Researcher: The target is an aspartyl/asparaginyl beta-hydroxylase domain-containing protein from Sphingomonadaceae, and the binder is an antibody Fv.

Target sequence: MPPFTAIAEGLDVAPALADLAAHPEYWISPNANALLEIPLLSGDYARELQADLPRLWALVDTALACAARAGDSGTLAYCRVGLIPPGAGIPPHFDGIDGVTVRRYQLALVSDPGVALTVGGETKCPNPGECWQIDVSQMHSVTNGSGADRITLLFDTRVV

Starting design: VH: QVQLQQSGPELVKPGASVKISCKASGYSKTSNTTNWVKQRPGQGLEWIGRIKPHKDKTNYSEKFKGKATLTADKSSSTAYMHLSSLTSVDSAVYFCAREALDIKIFIKTVYWGQGTSVTVSS VL: DILLTQSPAILSVSPGERVSLSCRASQSVGGNLHWYQQRTNGSPRPLIKYYNMLESGIPSRFSGSGSGTDFTLNINSVESEDIADYFCQQSLKRQQTFGAGTKLELK

Computed backbone of the complex, before any changes:
């Protein structure tokens, strides 16, 4: 499987960002590691997020439709927004996702120059509105060398 | 930069009600969510509840259900807290607080009003 | 509700000393622990968000550390303007809670 498979580009992320800006209360720090997230399918606020973040959820639905057109027959199984502050990152690691039964996608919401997403030795700085399937069975890492937060919609699909 | 201006001090008798206002001014990308906090003299802070941008979407601390009612007027960027059936334990300073995000940095910060003193006297 | 226990209740210091203020949660809050300064008759002033993120305009002598249940606010060289009450607050649960505070005073 290639490190990156293009799913969509040029998606309009501004409405989703406006929803996030209106509801800063939903950011949590699950592990005290400088990383923040909004869990969209789980956690204390999952029910409220449907009503409070409707345009973010519309973007999720759009991205799922794009994945389906690219051959993904799975359904949404994991969904959250992740935030990596300037100077922070996720160190190199592997995940146990096979890329067939469970597929992982990232949709860039805020991604300024200096963001580096590395998968299997290939490095990208995705533009906002790009959605990529990434092969997390390969070594992957993220560093945010930009002056702004890196904000990414992360979601997985699962085939029964 | 956001500034939160609260209404002035209240001196009231037991059994009365008060309505405290909290008006946001100065533009920034702010949450419409307003939190309310109580502080009795020489004591810590107690969270009362919050009101969200979709009016009537409130969350209350159990201690303050039936005591506090939160409302908002989105046209004037003003949140209100109504306190009913006041007794001496309700004498405190009441703060509003509003969460905000910086442009291109979505990590929240909190802006606080100056506080409204409520004194319940016999 | 998540109980936050701050210690010590009162801390007497001289300018230039390094101080550490403790906040302990009754259950894990991950990194959802925030610190505030409050001067006499003042409003709470945010210092640290999400356990270790320094708020804009706060001097670098302030820092935060910890995780889960045990958190620390450090002031590496106390200045006279730092005399105030310090509170921790958790935001993991809808029912938000605050510690009772630590009063920092001059010797």

How does the antibody sit?

Modeller: Every structure and binding effect here is computed, not measured. Numbering runs sequentially along each chain, and antibody residues carry VH or VL, while unprefixed residues belong to the target.

CDR-H3 covers a hydrophobic patch. VH F106 lies against L17, A21, V110 and I151, VH I107 against L36 and L83, and VH L101 against A21 and P24. VL G31, VL N32, VL Y50 and VL Y51 hydrogen-bond to the backbone of the target loop from W27 to A34. Acidic residues supply salt bridges: D52 with VH K52 and VH K57, D44 with VL K93, and E48 with VL R94.

Researcher: What does VH L101->V do in CDR-H3?

Modeller: The modelled interface improves, and this becomes the working design. Valine keeps leucine's contacts with A21 and P24, so a shorter hydrophobic side chain seems sufficient on this helical surface. Elsewhere, VH K55 gains a hydrogen bond to the D52 backbone, VL R94 trades one with D44 for one with Y45, and VH F106 loses its backbone bond to W27. None clearly explains the gain.

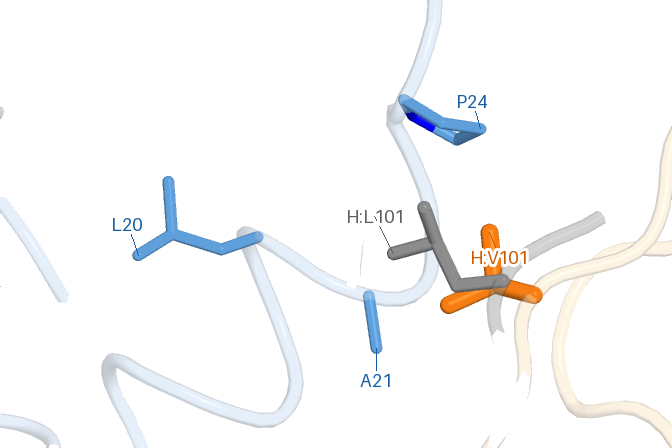
VH L101->V beside target L20, A21 and P24, with the old side chain gray, the new one orange and target residues blue. Here and below, any dashes link polar atoms that lie close in one sampled model; some don't hold up in repeat predictions, and the text doesn't count them.

Researcher: And VH K104->N, in the same loop?

Modeller: Predicted binding is about the same, so lysine stays. The position loses its backbone hydrogen bond to D149 and has no lasting contact, while VH F106 regains its bond to W27. The changes may offset each other.

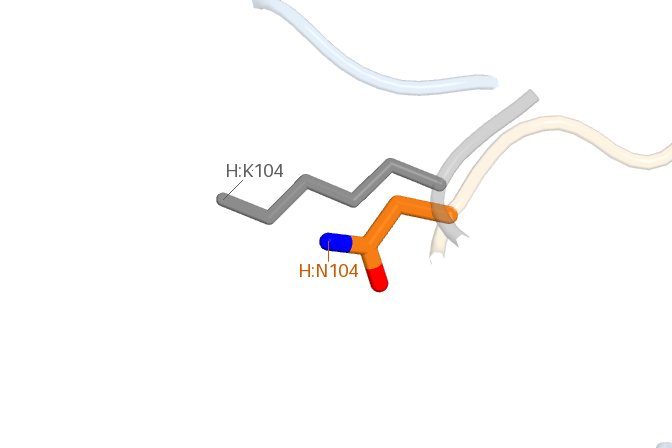
VH K104->N, with no target residue near enough to draw.

Researcher: How about VH K57->R + VH F106->W + VL V29->I?

Modeller: The calculation favors the combination, and all three join the working design. In CDR-H2, arginine keeps the salt bridge to D52 but drops the one to E48. Tryptophan meets L17, L20, A21, V110 and I151 as phenylalanine does, though without the backbone bond to D149. VL residue 29 only grazes S29 either way. The larger ring may fill the hydrophobic patch better, but this round cannot assign credit.

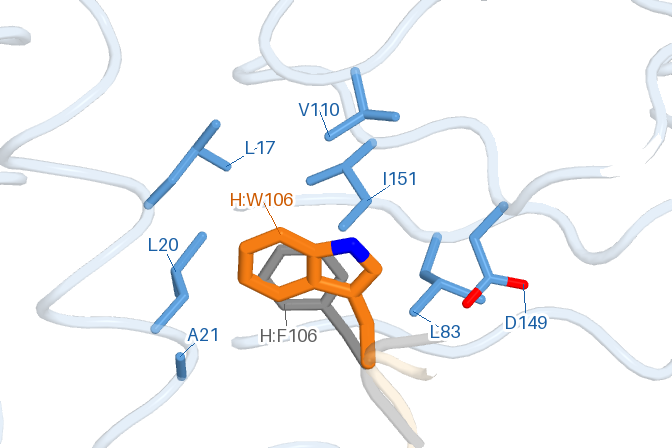
VH F106->W among target L17, L20, A21, L83, V110, D149 and I151.

Researcher: What comes of VL Y50->L in CDR-L2?

Modeller: By the model, it is far less likely to bind. Tyrosine hydrogen-bonds to the W27 backbone and rests against W27, I28 and L36. With leucine, the antibody cannot be placed reliably. Leucine has neither the flat ring nor the hydroxyl, which probably explains the loss.

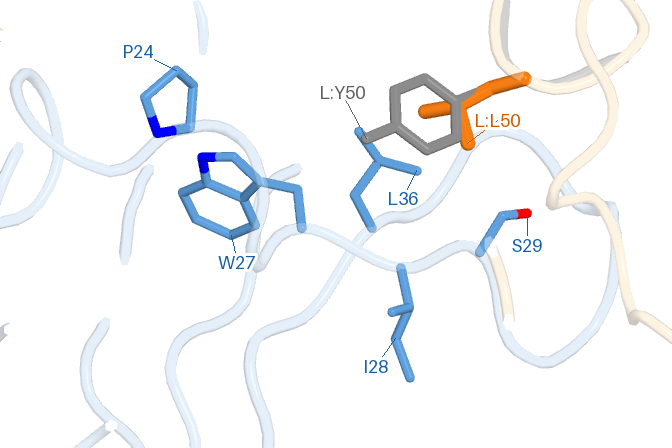
VL Y50->L laid onto the earlier design's pose, near target W27, I28, S29 and L36.

Researcher: And VH R57->Y + VH V101->Y + VL G30->A?

Modeller: The modelled interface deteriorates sharply. VH Y57 gives up the D52 salt bridge and merely brushes E48. VH Y101 keeps A21 but loses P24, while VL A30 settles against P30. VL Y51 also exchanges its bonds to A32 and A34 for one to N31. Lost charge pairing and excess bulk in CDR-H3 are plausible causes, but they cannot be separated.

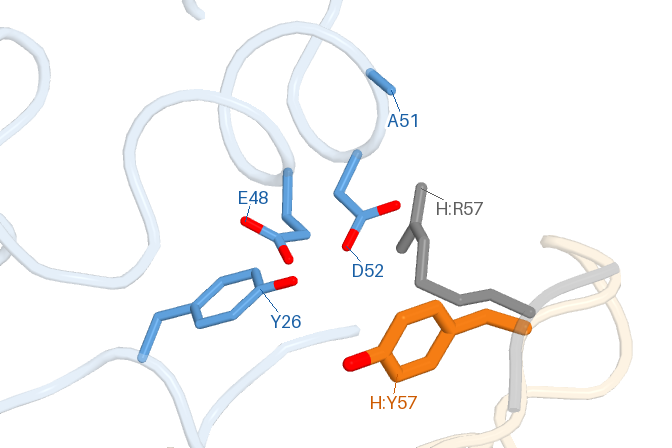
VH R57->Y with target Y26, E48, A51 and D52.

Researcher: What about VL N32->Q in CDR-L1?

Modeller: Predicted binding is much weaker. Glutamine still touches I28 and hydrogen-bonds to the S29 backbone, but no longer sits snugly against S29. Contacts shift as far away as VH S31 and VH K52. Perhaps the extra methylene lets the amide keep its bond only by displacing the antibody.

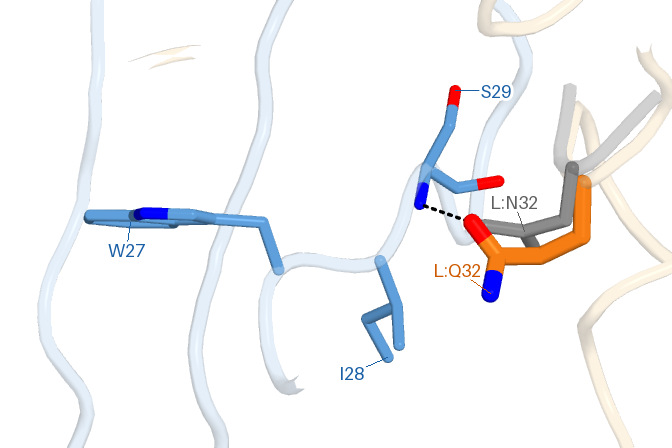
VL N32->Q beside target W27, I28 and S29.

Researcher: How does VH K55->F fare in CDR-H2?

Modeller: It is disfavored by the calculation. Both side chains lie against H23 and D52, and other residues even gain contacts, so the contacts alone do not explain it. Removing a positive charge beside acidic D52 is one possible cost.

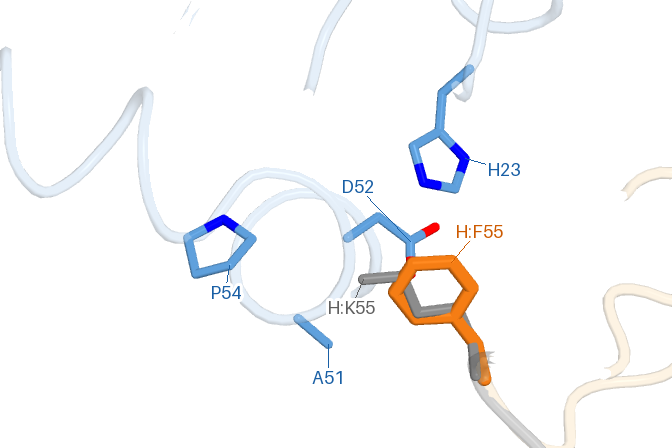
VH K55->F near target H23, A51, D52 and P54.

Researcher: And VL G31->N in CDR-L1?

Modeller: That is predicted to be harmful. The backbone hydrogen bond with S29 survives, but VL M53 loses L36 and VL Y51 loses its bond to A34, alongside some gains elsewhere. Glycine's small size or backbone freedom may help it fit against this loop.

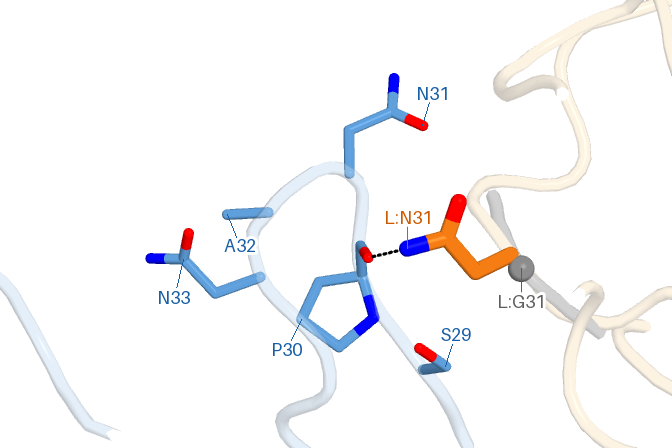
VL G31->N along the target stretch from S29 to N33.

Researcher: What happens with VL Y51->A in CDR-L2?

Modeller: Predicted binding is stronger, and the working design takes the alanine. Tyrosine's hydrogen bonds to the A32 and A34 backbone disappear, leaving only a faint contact with A32. Meanwhile, VH E99 gains contact with E25, including a bond to its backbone, and VH W106 comes against D149. Removing the ring may let CDR-H3 seat better. Hydrogen bonds alone evidently do not make a side chain worth keeping.

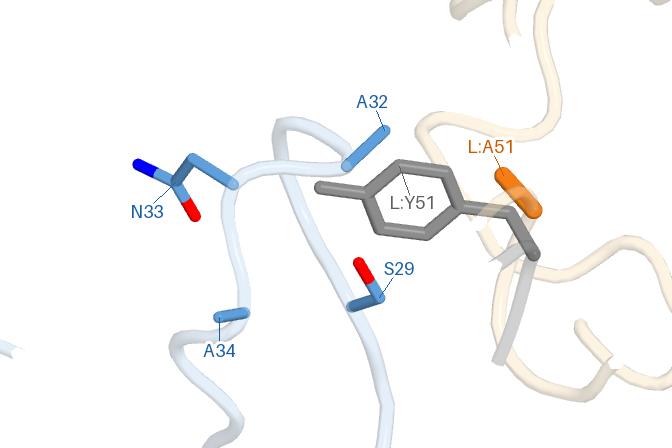
VL Y51->A with target S29, A32, N33 and A34.

Researcher: What of VH R50->Y + VL N32->D + VL R94->S?

Modeller: The calculation strongly disfavors the set and finds no dependable placement. In the working design, VH R50 only skims E25 and E48, VL N32 bonds to the S29 backbone, and VL R94 holds Y45 and pairs with E48. Removing two positive charges and adding a negative one probably suits this acidic surface poorly, though no single mutation can be blamed.

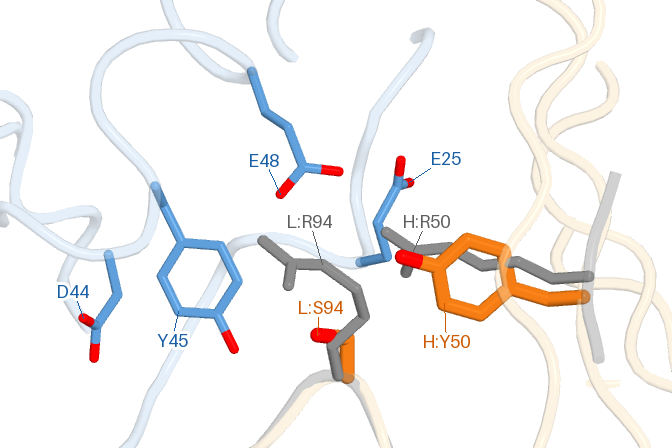
VL R94->S + VH R50->Y laid onto the earlier design's pose, near target E25, D44, Y45 and E48.

Researcher: And VH N32->P in CDR-H1?

Modeller: It is predicted to be harmless, with no gain to carry forward. Asparagine has no persistent target contact and proline scarcely reaches A22, so the position appears peripheral.

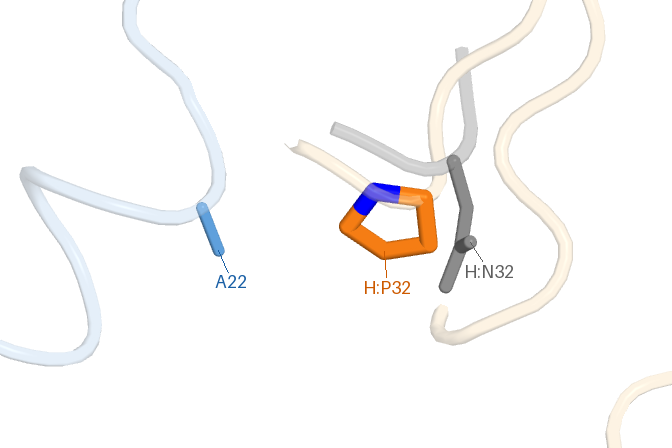
VH N32->P beside target A22.

Researcher: What does VL K93->R do in CDR-L3?

Modeller: Predicted binding hardly moves, and lysine stays. In the working design it only brushes D44 and Y45, whereas arginine forms a salt bridge with D44. The cost of shedding water may cancel what that pairing offers.

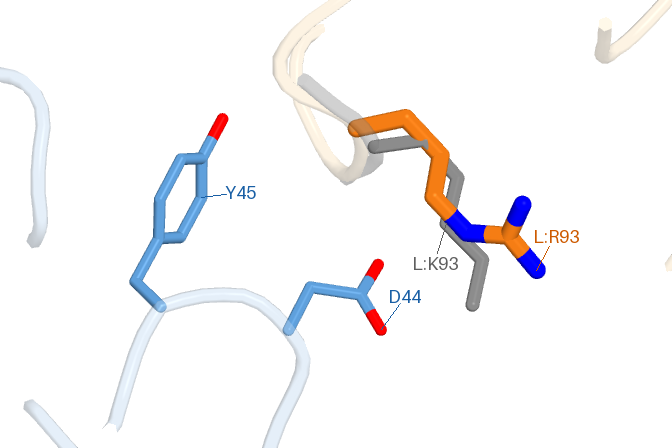
VL K93->R with target D44 and Y45.

Researcher: How about VH T34->V in CDR-H1?

Modeller: The calculation is indifferent, so threonine remains. Neither of these similarly shaped residues steadily touches the target. New hydrogen bonds from VH T33 to E25 and from VH K55 to the A51 backbone bring no evident benefit.

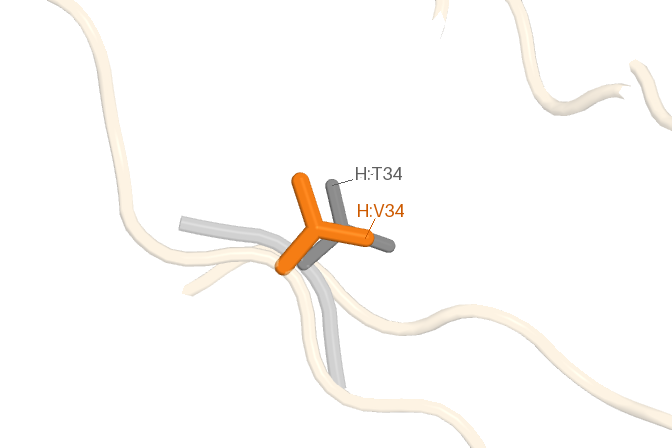
VH T34->V, with no target residue close enough to show.

Researcher: And VL M53->L in CDR-L2?

Modeller: The modelled interface is about as good as before, and methionine is kept. Leucine retains the contact with A34 but loses L36, suggesting that this position's reach to L36 matters little.

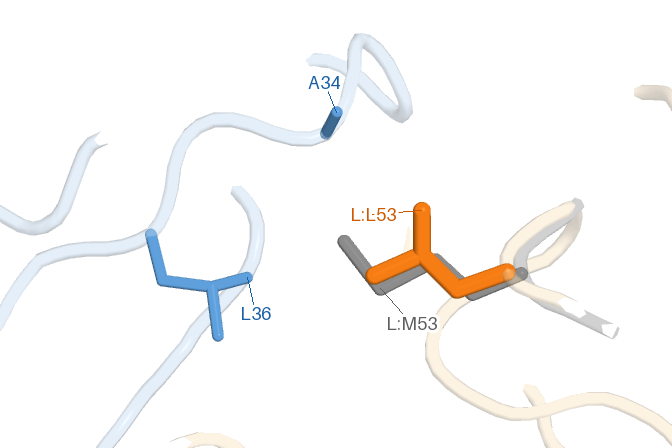
VL M53->L near target A34 and L36.

Researcher: What happens with VL Y50->R?

Modeller: Predicted binding is far weaker, so tyrosine stays. Arginine reaches S29 and L36 but loses W27 and I28, including the hydrogen bond to the W27 backbone. VH S31 also leaves P24, and VH E99 loses its bond to E25. Together with the leucine result, this suggests that neither an aliphatic side chain nor a flexible donor replaces a ring bearing a hydroxyl.

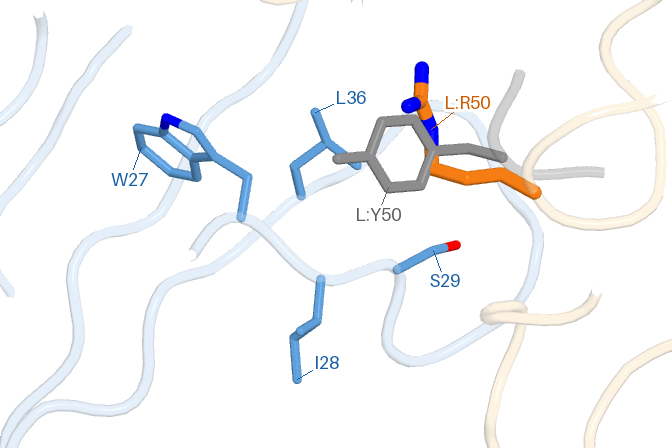
VL Y50->R beside target W27, I28, S29 and L36.

Researcher: Which design comes out best overall?

Modeller: The one carrying VH K57->R + VH L101->V + VH F106->W + VL V29->I + VL Y51->A. Its predicted binding is much stronger than the starting design's, and its interface is modelled with confidence.

Final design: VH: QVQLQQSGPELVKPGASVKISCKASGYSKTSNTTNWVKQRPGQGLEWIGRIKPHKDRTNYSEKFKGKATLTADKSSSTAYMHLSSLTSVDSAVYFCAREAVDIKIWIKTVYWGQGTSVTVSS VL: DILLTQSPAILSVSPGERVSLSCRASQSIGGNLHWYQQRTNGSPRPLIKYANMLESGIPSRFSGSGSGTDFTLNINSVESEDIADYFCQQSLKRQQTFGAGTKLELK

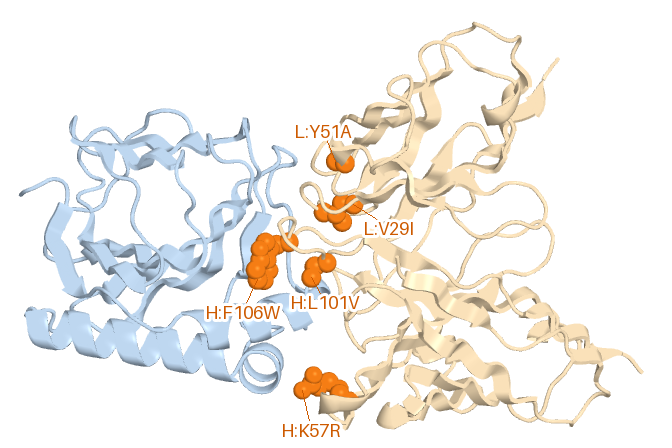
The whole final complex, with the target pale blue, the binder pale orange and side chains that differ from the start as orange spheres.

Researcher: What does this target want from a binder?

Modeller: The predictions favor hydrophobic cover from CDR-H3: a large aromatic at VH 106 against L17, L20, V110 and I151, and compact valine at VH 101 over A21 and P24. VH I107 covers L36 and L83, though it is never varied, and tryptophan's own contribution is not isolated.

Along the W27 to S29 loop, they favor a close fit with bonds to the target backbone, from tyrosine at VL 50, asparagine at VL 32 and glycine at VL 31. Next door at VL 51, they prefer small alanine to tyrosine.

Around E25, E48 and D52, they favor positive side chains, as in VH K52, VH K55, VH R57 and VL R94, although only VH K55 is changed on its own. By the model, the things to avoid are replacing VL Y50, enlarging VL G31 or VL N32, and stripping positive charge from the residues facing that acidic patch.